Interviewer: What chemical problem does this site pose?

Designer: The target, a CheW-like domain-containing protein from a Deltaproteobacteria bacterium, presents greasy and aromatic side chains interspersed with acidic and polar ones. A binder has to cover the former without leaving the latter buried and unpartnered. All structures and outcomes here are computed predictions, untested by experiment.

Interviewer: The target sequence is: MRVIGFSRYGIDVYLPIEIVEGIYPEETVYRYPELSDRLFGLVFLNGEVIPVVDIRSVVAQEFVFASIDSYVNRCSLVVAESQNCAMAFVYDSLKDIVDRENLEGVSNLTREGIKNITEGGAFFVENVELLEDIISGVKTDRNRFQEIFLCPEKY

Our first template, an 82-residue minibinder, is: MSRKRRRRKRSDPQYRPLEQILENLNEVIEQLEKMRERLRRRGGKKDEEEERRIERRLNVAKVFKKAIEKAIEEYEEEEEEQ

Structure prediction before any mutation:
């Protein structure tokens, strides 16, 4: 399996290349802290709205975004899509494309495994739908919002 | 006296990004609805997955739109200076 890596604040993330839609070195990301405690922001690409994730909010459960100075940021993004779910990952630097089997010290990110992460490291993210619950932190009607995202067929 | 929620002014630097987000969301929703209508007129098995993808994108955009509209309600028009 071929994977592409990126780094964010010293955390390495690897994605299967087949789920990567594109790499966008400078995109406008709209950040509004009152929208969500867990979501980095939103980006508008190719006629779609895509949630932007910072891996820190995924792997560090106590992580909280600091007060922000700017509500409009230029960011480097890796955009991925799997199972009709799209997400963008903000990155600081890109890594080479490699074979997954040649990586050492890389943990598979799973819903269960997120709870056991204690130190920084390197993570393999097989698909983006495992991260969908980050979107459920959007501040609106919280119960109704979670119902919409968890049961999209009804909406 | 009870705690009073302070209203924010539309001159605040975060207001225009919210307005821009709402405009972008409305455009996204409009285009996705048009794409869904086109797929429904064509019909066919291979279009079923694309229609499900569009439905998912519409649901996401509408949820964000509702959240942004609620955030905008925190802002007041500025008084006009004479």
């Amino acid at each position: 399996m071929r994977v592409i890596g990126f780094s964010r604040y010293g955390i390495d993330v690897y994605l299967p290349i087949e789920i990567v839609e594109g790499i966008y070195p400078e995109e406008t990301v709209y950040r509004y802290p009152e929208l969500s405690d867990r979501l980095f922001g939103l980006v508008f690409l190719n006629g779609e709205v895509i949630p932007v994730v910072d891996i820190r909010s995924v792997v560090a459960q106590e992580f909280v975004f600091a007060s922000i100075d700017s509500y409009v940021n230029r960011c480097s993004l890796v955009v991925a899509e799997s199972q009709n779910c799209a997400m963008a990952f903000v990155y600081d630097s890109l890594k080479d494309i490699v074979d997954r089997e040649n990586l050492e010290g890389v943990s598979n990110l799973t819903r269960e495994g997120i709870k056991n992460i204690t130190e920084g490291g390197a993570f393999f993210v097989e698909n983006v739908e495992l991260l969908e619950d980050i979107i459920s932190g959007v501040k609106t009607d919280r119960n109704r919002f979670q119902e919409i995202f968890l049961c999209p067929e009804k909406y | 006296m009870s705690r009073k929620r302070r209203r924010r002014k539309r001159s605040d630097p975060q207001y225009r990004p919210l307005e821009q987000i709402l405009e972008n969301l409305n455009e996204v929703i409009e285009q996705l609805e048009k794409m869904r209508e086109r797929l429904r007129r064509r019909g066919g098995k291979k279009d079923e997955e694309e229609e499900r993808r569009i439905e998912r994108r519409l649901n996401v955009a509408k949820v964000f739109k509702k959240a942004i509209e609620k955030a905008i309600e925190e802002y007041e028009e500025e008084e006009e200076e004479q």

Each variant mutates the template, the best binder so far. Do leucine in place of Gln20, lysine in place of Leu25 and glycine in place of Arg56 cost us any binding?

Designer: Yes, a great deal is predicted lost, and no reliable pose emerges. In the template's second helix, Gln20 rests on the target's Tyr30, and Leu25 on its Phe44 and Val49. Arg56, in the third helix, hydrogen-bonds to the target's Asn84 backbone and pairs with its Glu132. Lysine brings charge to a greasy patch and glycine removes those bonds, so either could be responsible.

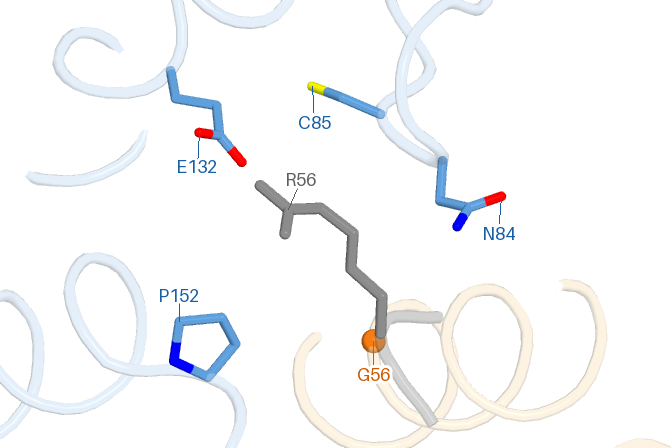
Glycine in place of Arg56, overlaid on the template's pose near target Asn84 and Glu132, with the old side chain gray, the new residue orange and the target blue. Each close-up shows one of several predicted models, with close polar atoms joined by dashes; the text follows the consensus of the predictions, so the two can differ.

Interviewer: Does arginine in place of Asn59 make the binder less effective?

Designer: No, it is predicted to be about equally effective. Neither side chain makes lasting contact from this third-helix position, so the added charge apparently finds no partner.

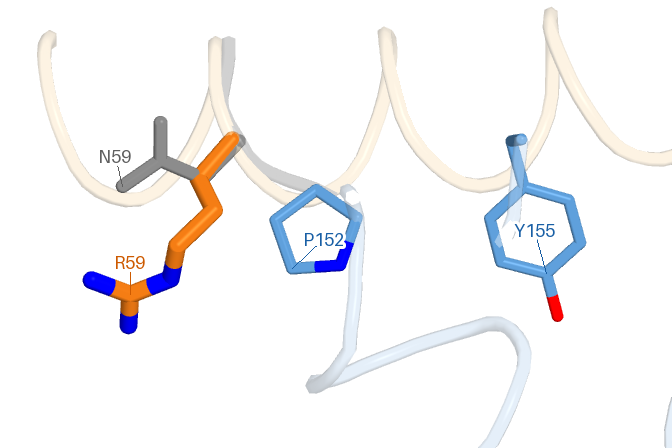
Arginine in place of Asn59, with target Pro152 and Tyr155.

Interviewer: Does a variant with valine in place of Asn24 and leucine in place of Glu55 outperform the template?

Designer: No, it underperforms badly in the prediction, with no dependable pose. Asn24 lies against the target's Phe44, while Glu55 has no steady partner there. That makes valine, branched close to the backbone, the likelier suspect, though neither mutation is isolated.

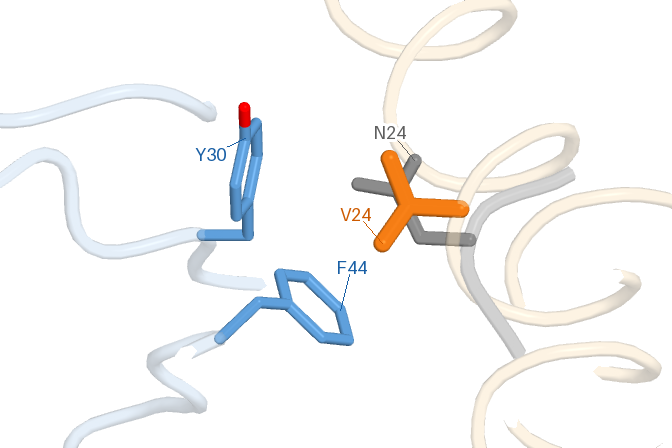
Valine in place of Asn24, with target Tyr30 and Phe44.

Interviewer: Is complex formation favoured or disfavoured by isoleucine in place of Val63, glutamate in place of Lys70 and phenylalanine in place of Ala71?

Designer: Favoured, by the prediction, and this becomes the template. All lie in the third helix. Ile63 keeps valine's contacts with the target's Phe145 and Ile148. Lys70 only grazes the target's Thr140, whereas Glu70 forms a salt bridge with its Arg142. Phe71 lies against the target's Tyr32 and Glu34, where alanine scarcely reaches Tyr32. Charge pairing and fuller packing may both help.

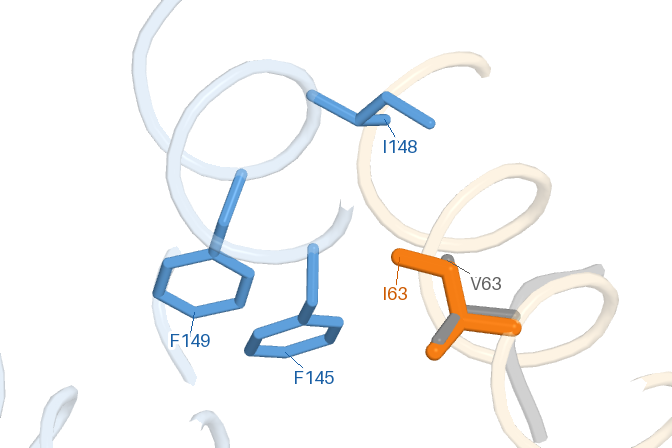
Isoleucine in place of Val63, with target Phe145, Ile148 and Phe149.

Interviewer: Any binding penalty from tyrosine in place of Ala61?

Designer: Yes, a heavy predicted penalty, with no convincing pose. Ala61, in the third helix, just brushes the target's Val49. So light a contact can look like spare room, but this lone mutation suggests there is too little for a ring.

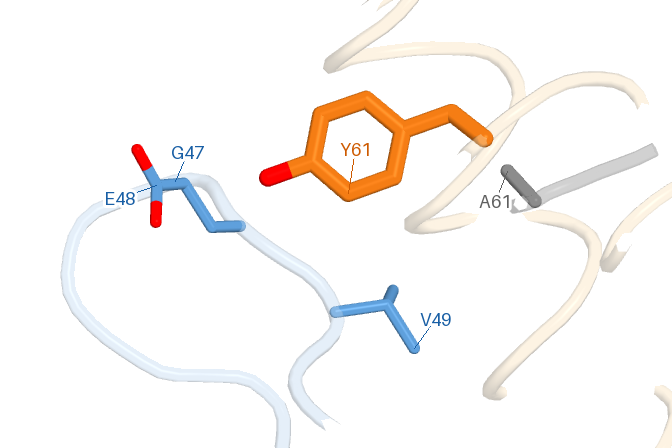
Tyrosine in place of Ala61, with target Gly47, Glu48 and Val49.

Interviewer: Would you estimate that glutamine in place of Leu18, leucine in place of Arg57 and phenylalanine in place of Lys66 strengthen, weaken or preserve binding?

Designer: They weaken it greatly, by this estimate, leaving the pose uncertain. Leu18 sits against the target's Tyr32, and Arg57 forms salt bridges with its Glu48 and Glu81. Losing that greasy contact and charge pairing plausibly outweighs any relief from removing Lys66's positive charge beside the target's Arg142.

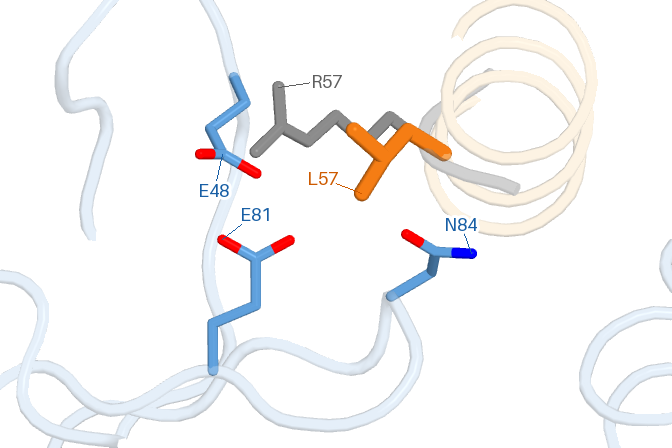
Leucine in place of Arg57, overlaid on the template's pose near target Glu48 and Glu81.

Interviewer: Do histidine in place of Val28 and valine in place of Ala61 cost us anything?

Designer: Yes, predicted binding falls steeply, and no pose is trustworthy. Val28, in the second helix, nestles against the target's Phe44, Gly47 and Glu48. Histidine is larger and more polar, and valine adds bulk at position 61, so crowding at either is possible.

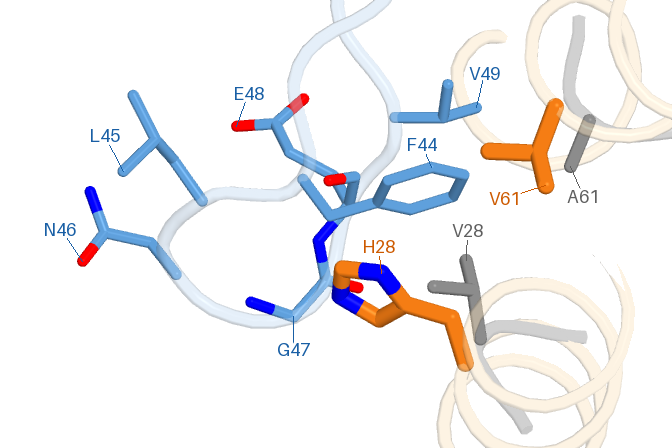
Histidine in place of Val28 and valine in place of Ala61, overlaid on the template's pose near target Phe44, Gly47 and Val49.

Interviewer: Do aspartate in place of Asn24 and valine in place of Ile68 leave the binder less effective?

Designer: Yes, far less effective in the model, which finds no firm pose. Aspartate would put negative charge against the target's Phe44, and valine shortens a side chain resting on its Leu35. Either could account for the loss.

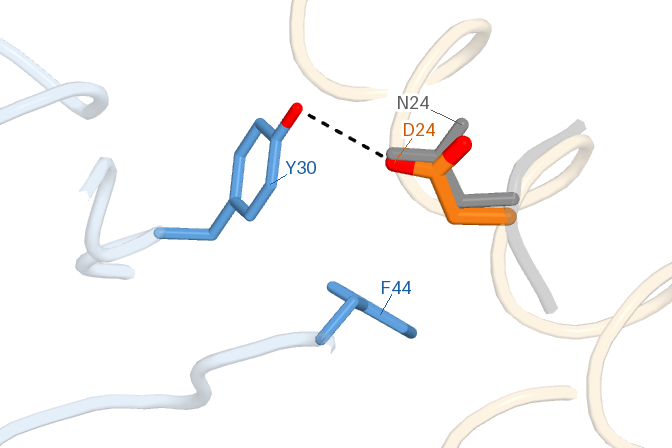
Aspartate in place of Asn24, with target Tyr30 and Phe44.

Interviewer: Is the template outperformed with isoleucine in place of both Asn24 and Ala61, and methionine in place of Ile63?

Designer: No, the variant is predicted to do much worse, without a credible pose. It puts branched bulk beside the target's Phe44 and Val49, and a more flexible chain against its Phe145 and Ile148. Crowding at position 61 would fit the earlier results, but the other mutations may contribute.

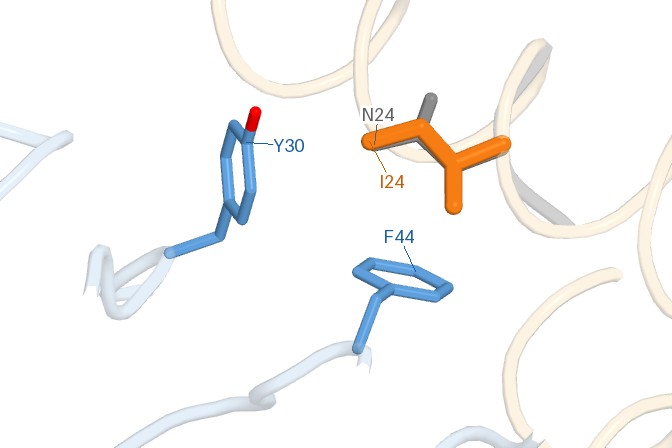
Isoleucine in place of Asn24, overlaid on the template's pose near target Tyr30 and Phe44.

Interviewer: Does lysine in place of Arg57 favour or disfavour the complex?

Designer: It favours the modelled complex, and is carried forward. Lysine keeps the packing and salt bridge with the target's Glu48 but gives up its Glu81. The pose shifts, and the binder's Glu70 now packs against the target's Arg142. Perhaps the slimmer cation lets the helix settle better; the contacts alone don't explain the gain.

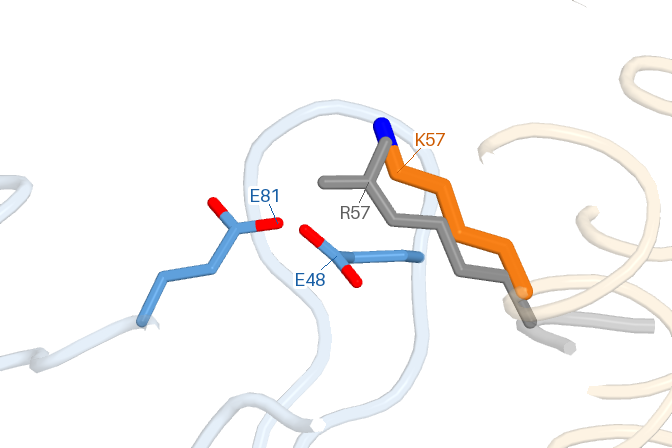
Lysine in place of Arg57, with target Glu48 and Glu81.

Interviewer: Is there a penalty for glutamate in place of Arg40?

Designer: None is predicted, and no bonus, so the template stays. Neither residue engages the target from this second-helix position. The pose shifts, with the binder's Val60 gaining contact with the target's Phe149 and Glu70 losing its packing on the target's Arg142, perhaps an even trade.

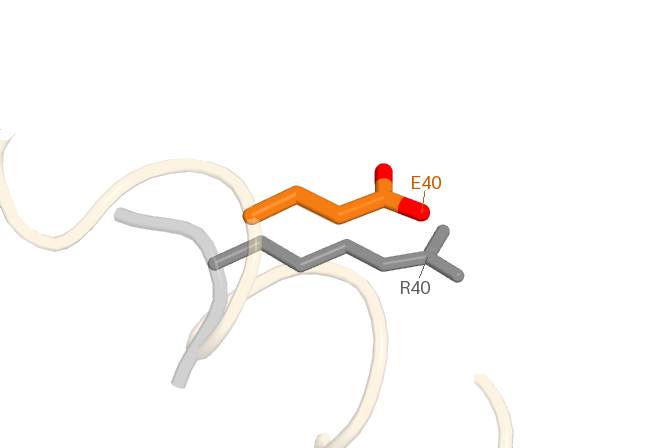
Glutamate in place of Arg40, with no target residue near enough to draw.

Interviewer: What is your estimate for serine in place of Pro13, aspartate in place of Leu25 and methionine in place of Leu32?

Designer: They weaken binding sharply, by this estimate. Position 13 stays clear of the target, and position 32 still just skims its Gly47. Aspartate, however, hardly reaches the target's Phe44 and Val49, which leucine covers. In the shifted pose, the binder's Val28 leaves Phe44 for Val49, and its Ile21 moves onto Phe44. A short, charged group on that greasy patch is the likeliest cause.

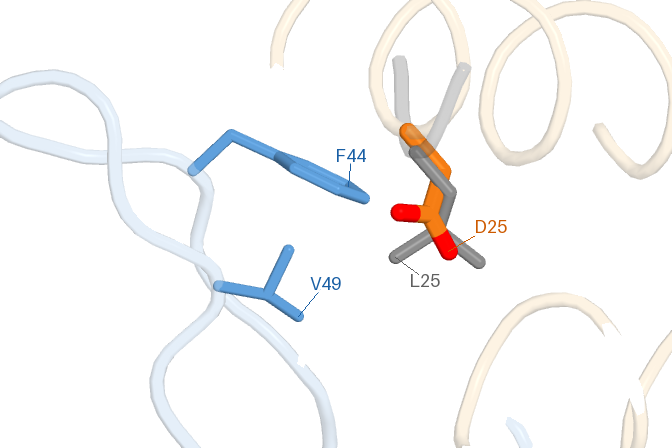
Aspartate in place of Leu25, with target Phe44 and Val49.

Interviewer: Do phenylalanine in place of Pro13, leucine in place of Pro17 and lysine in place of Asn59 cost us binding?

Designer: Yes, the computed loss is large, and the pose is unresolved. Of the original residues, only Pro17 steadily touches the target, at Tyr71 and Val72. Leucine may fit there poorly, or replacing both prolines may alter the start of the second helix.

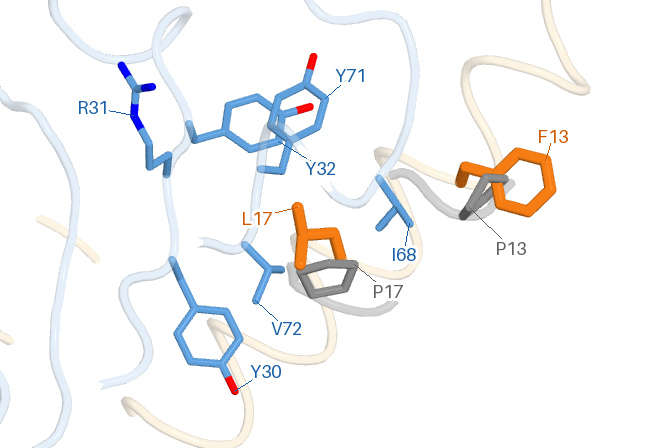
Leucine in place of Pro17 and phenylalanine in place of Pro13, with target Tyr30, Tyr71 and Val72.

Interviewer: Does histidine in place of both Pro17 and Ala67 render the binder less effective?

Designer: No, more effective in the prediction, and both mutations join the template. His17 keeps the target's Tyr71, trades its Val72 for Tyr30, and hydrogen-bonds to its Arg31 backbone. Ala67 only grazes the target's Leu35 and Val138, whereas His67 hydrogen-bonds to its Tyr32 and lies against Tyr32 and Glu34. The pose shifts, and the binder's Gln20, Ile68 and Glu70 lose their packing on the target's Tyr30, Leu35 and Arg142, respectively. Rings that both pack and hydrogen-bond seem to suit this edge, though neither earns separate credit.

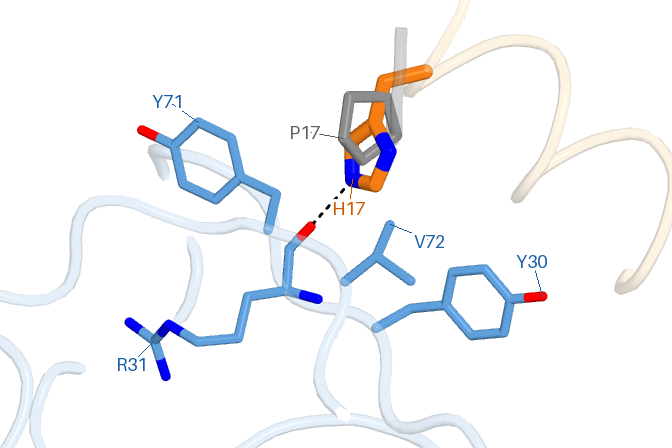
Histidine in place of Pro17, with target Tyr30, Arg31 and Tyr71.

Interviewer: Does a variant with methionine in place of both Leu25 and Leu32, and lysine in place of Arg53, beat the template?

Designer: No, it is predicted to fall far behind. Met25 still covers the target's Phe44 and Val49, and Met32 still skims its Gly47. Position 53 loses a faint touch on the target's Glu81, which gains a salt bridge with the binder's Lys57. These small changes don't explain so large a drop.

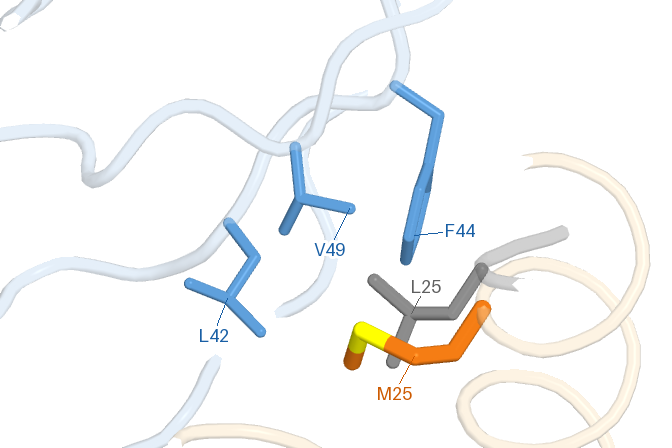
Methionine in place of Leu25, with target Leu42, Phe44 and Val49.

Interviewer: Is the complex favoured or disfavoured by glutamine in place of Ile21, histidine in place of Val28 and leucine in place of Arg56?

Designer: Strongly disfavoured in the model, with no reliable pose. Glutamine puts a polar group where Ile21 meets the target's Tyr30, histidine may crowd its Phe44 and Gly47, and leucine cannot reproduce Arg56's hydrogen bonds to its Gln83 and Asn84 backbone. Any of these could matter.

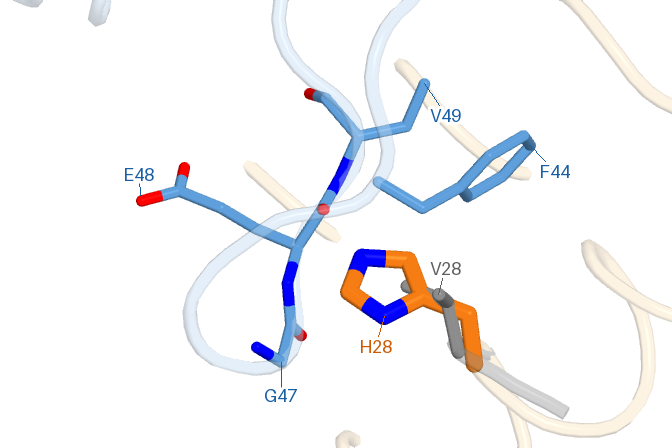
Histidine in place of Val28, overlaid on the template's pose near target Phe44, Gly47 and Glu48.

Interviewer: Any penalty from glutamate in place of Gln14 and histidine in place of Asn24?

Designer: None predicted, and no bonus either, so neither is kept. Glu14 retains the target's Pro33 and adds packing and a hydrogen bond with its Tyr71. His24 retains the target's Phe44 and adds its Tyr30. Position 24 can apparently take a flat, polar ring, but extra contacts need not improve a design.

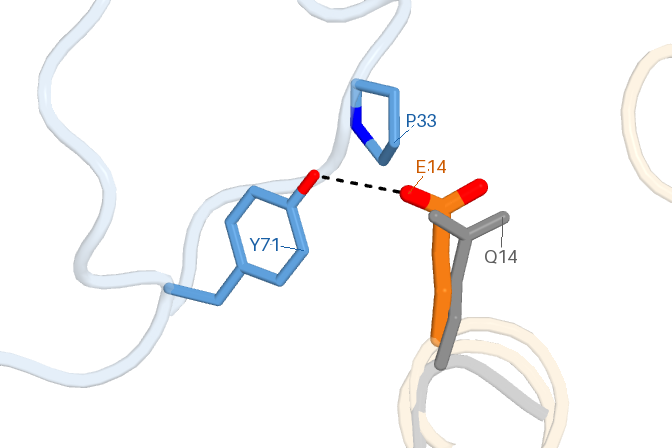
Glutamate in place of Gln14, with target Pro33 and Tyr71.

Interviewer: Which design comes out best overall?

Designer: The template carrying His17, Lys57, Ile63, His67, Glu70 and Phe71. Its predicted binding is far better than the starting design's, and its interface is modelled with confidence: MSRKRRRRKRSDPQYRHLEQILENLNEVIEQLEKMRERLRRRGGKKDEEEERRIERKLNVAKIFKKHIEEFIEEYEEEEEEQ

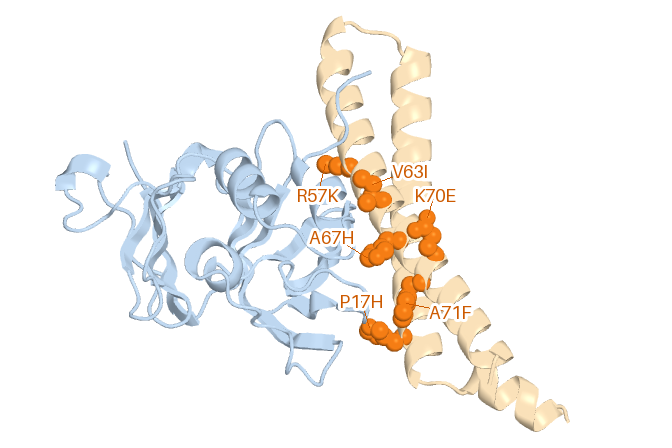
The final complex, with the target pale blue, the binder pale orange and the mutated side chains as orange spheres.

Interviewer: So what does this target want from a binder?

Designer: The predictions favour a hydrophobic centre, with the binder's Leu25, Val28 and Phe64 covering the target's Leu42, Phe44 and Val49 between them, and Ile63 against its Ile148. Along the target's stretch from Tyr30 to Glu34, they favour greasy side chains at binder positions 18, 21 and 68, a ring at 71, and hydrogen-bonding histidines at 17 and 67. On the polar side, they favour lysine at 57 for the target's Glu48, and keeping Arg56 for its Gln83 and Asn84 backbone.

They argue against enlarging the binder's Ala61, charging position 25, putting histidine at 28, or stripping the charge from 56 or 57. Position 24 fares better with asparagine or histidine than with valine, isoleucine or aspartate. Only the warning at 61 rests on an isolated mutation; the others are inferred from combinations.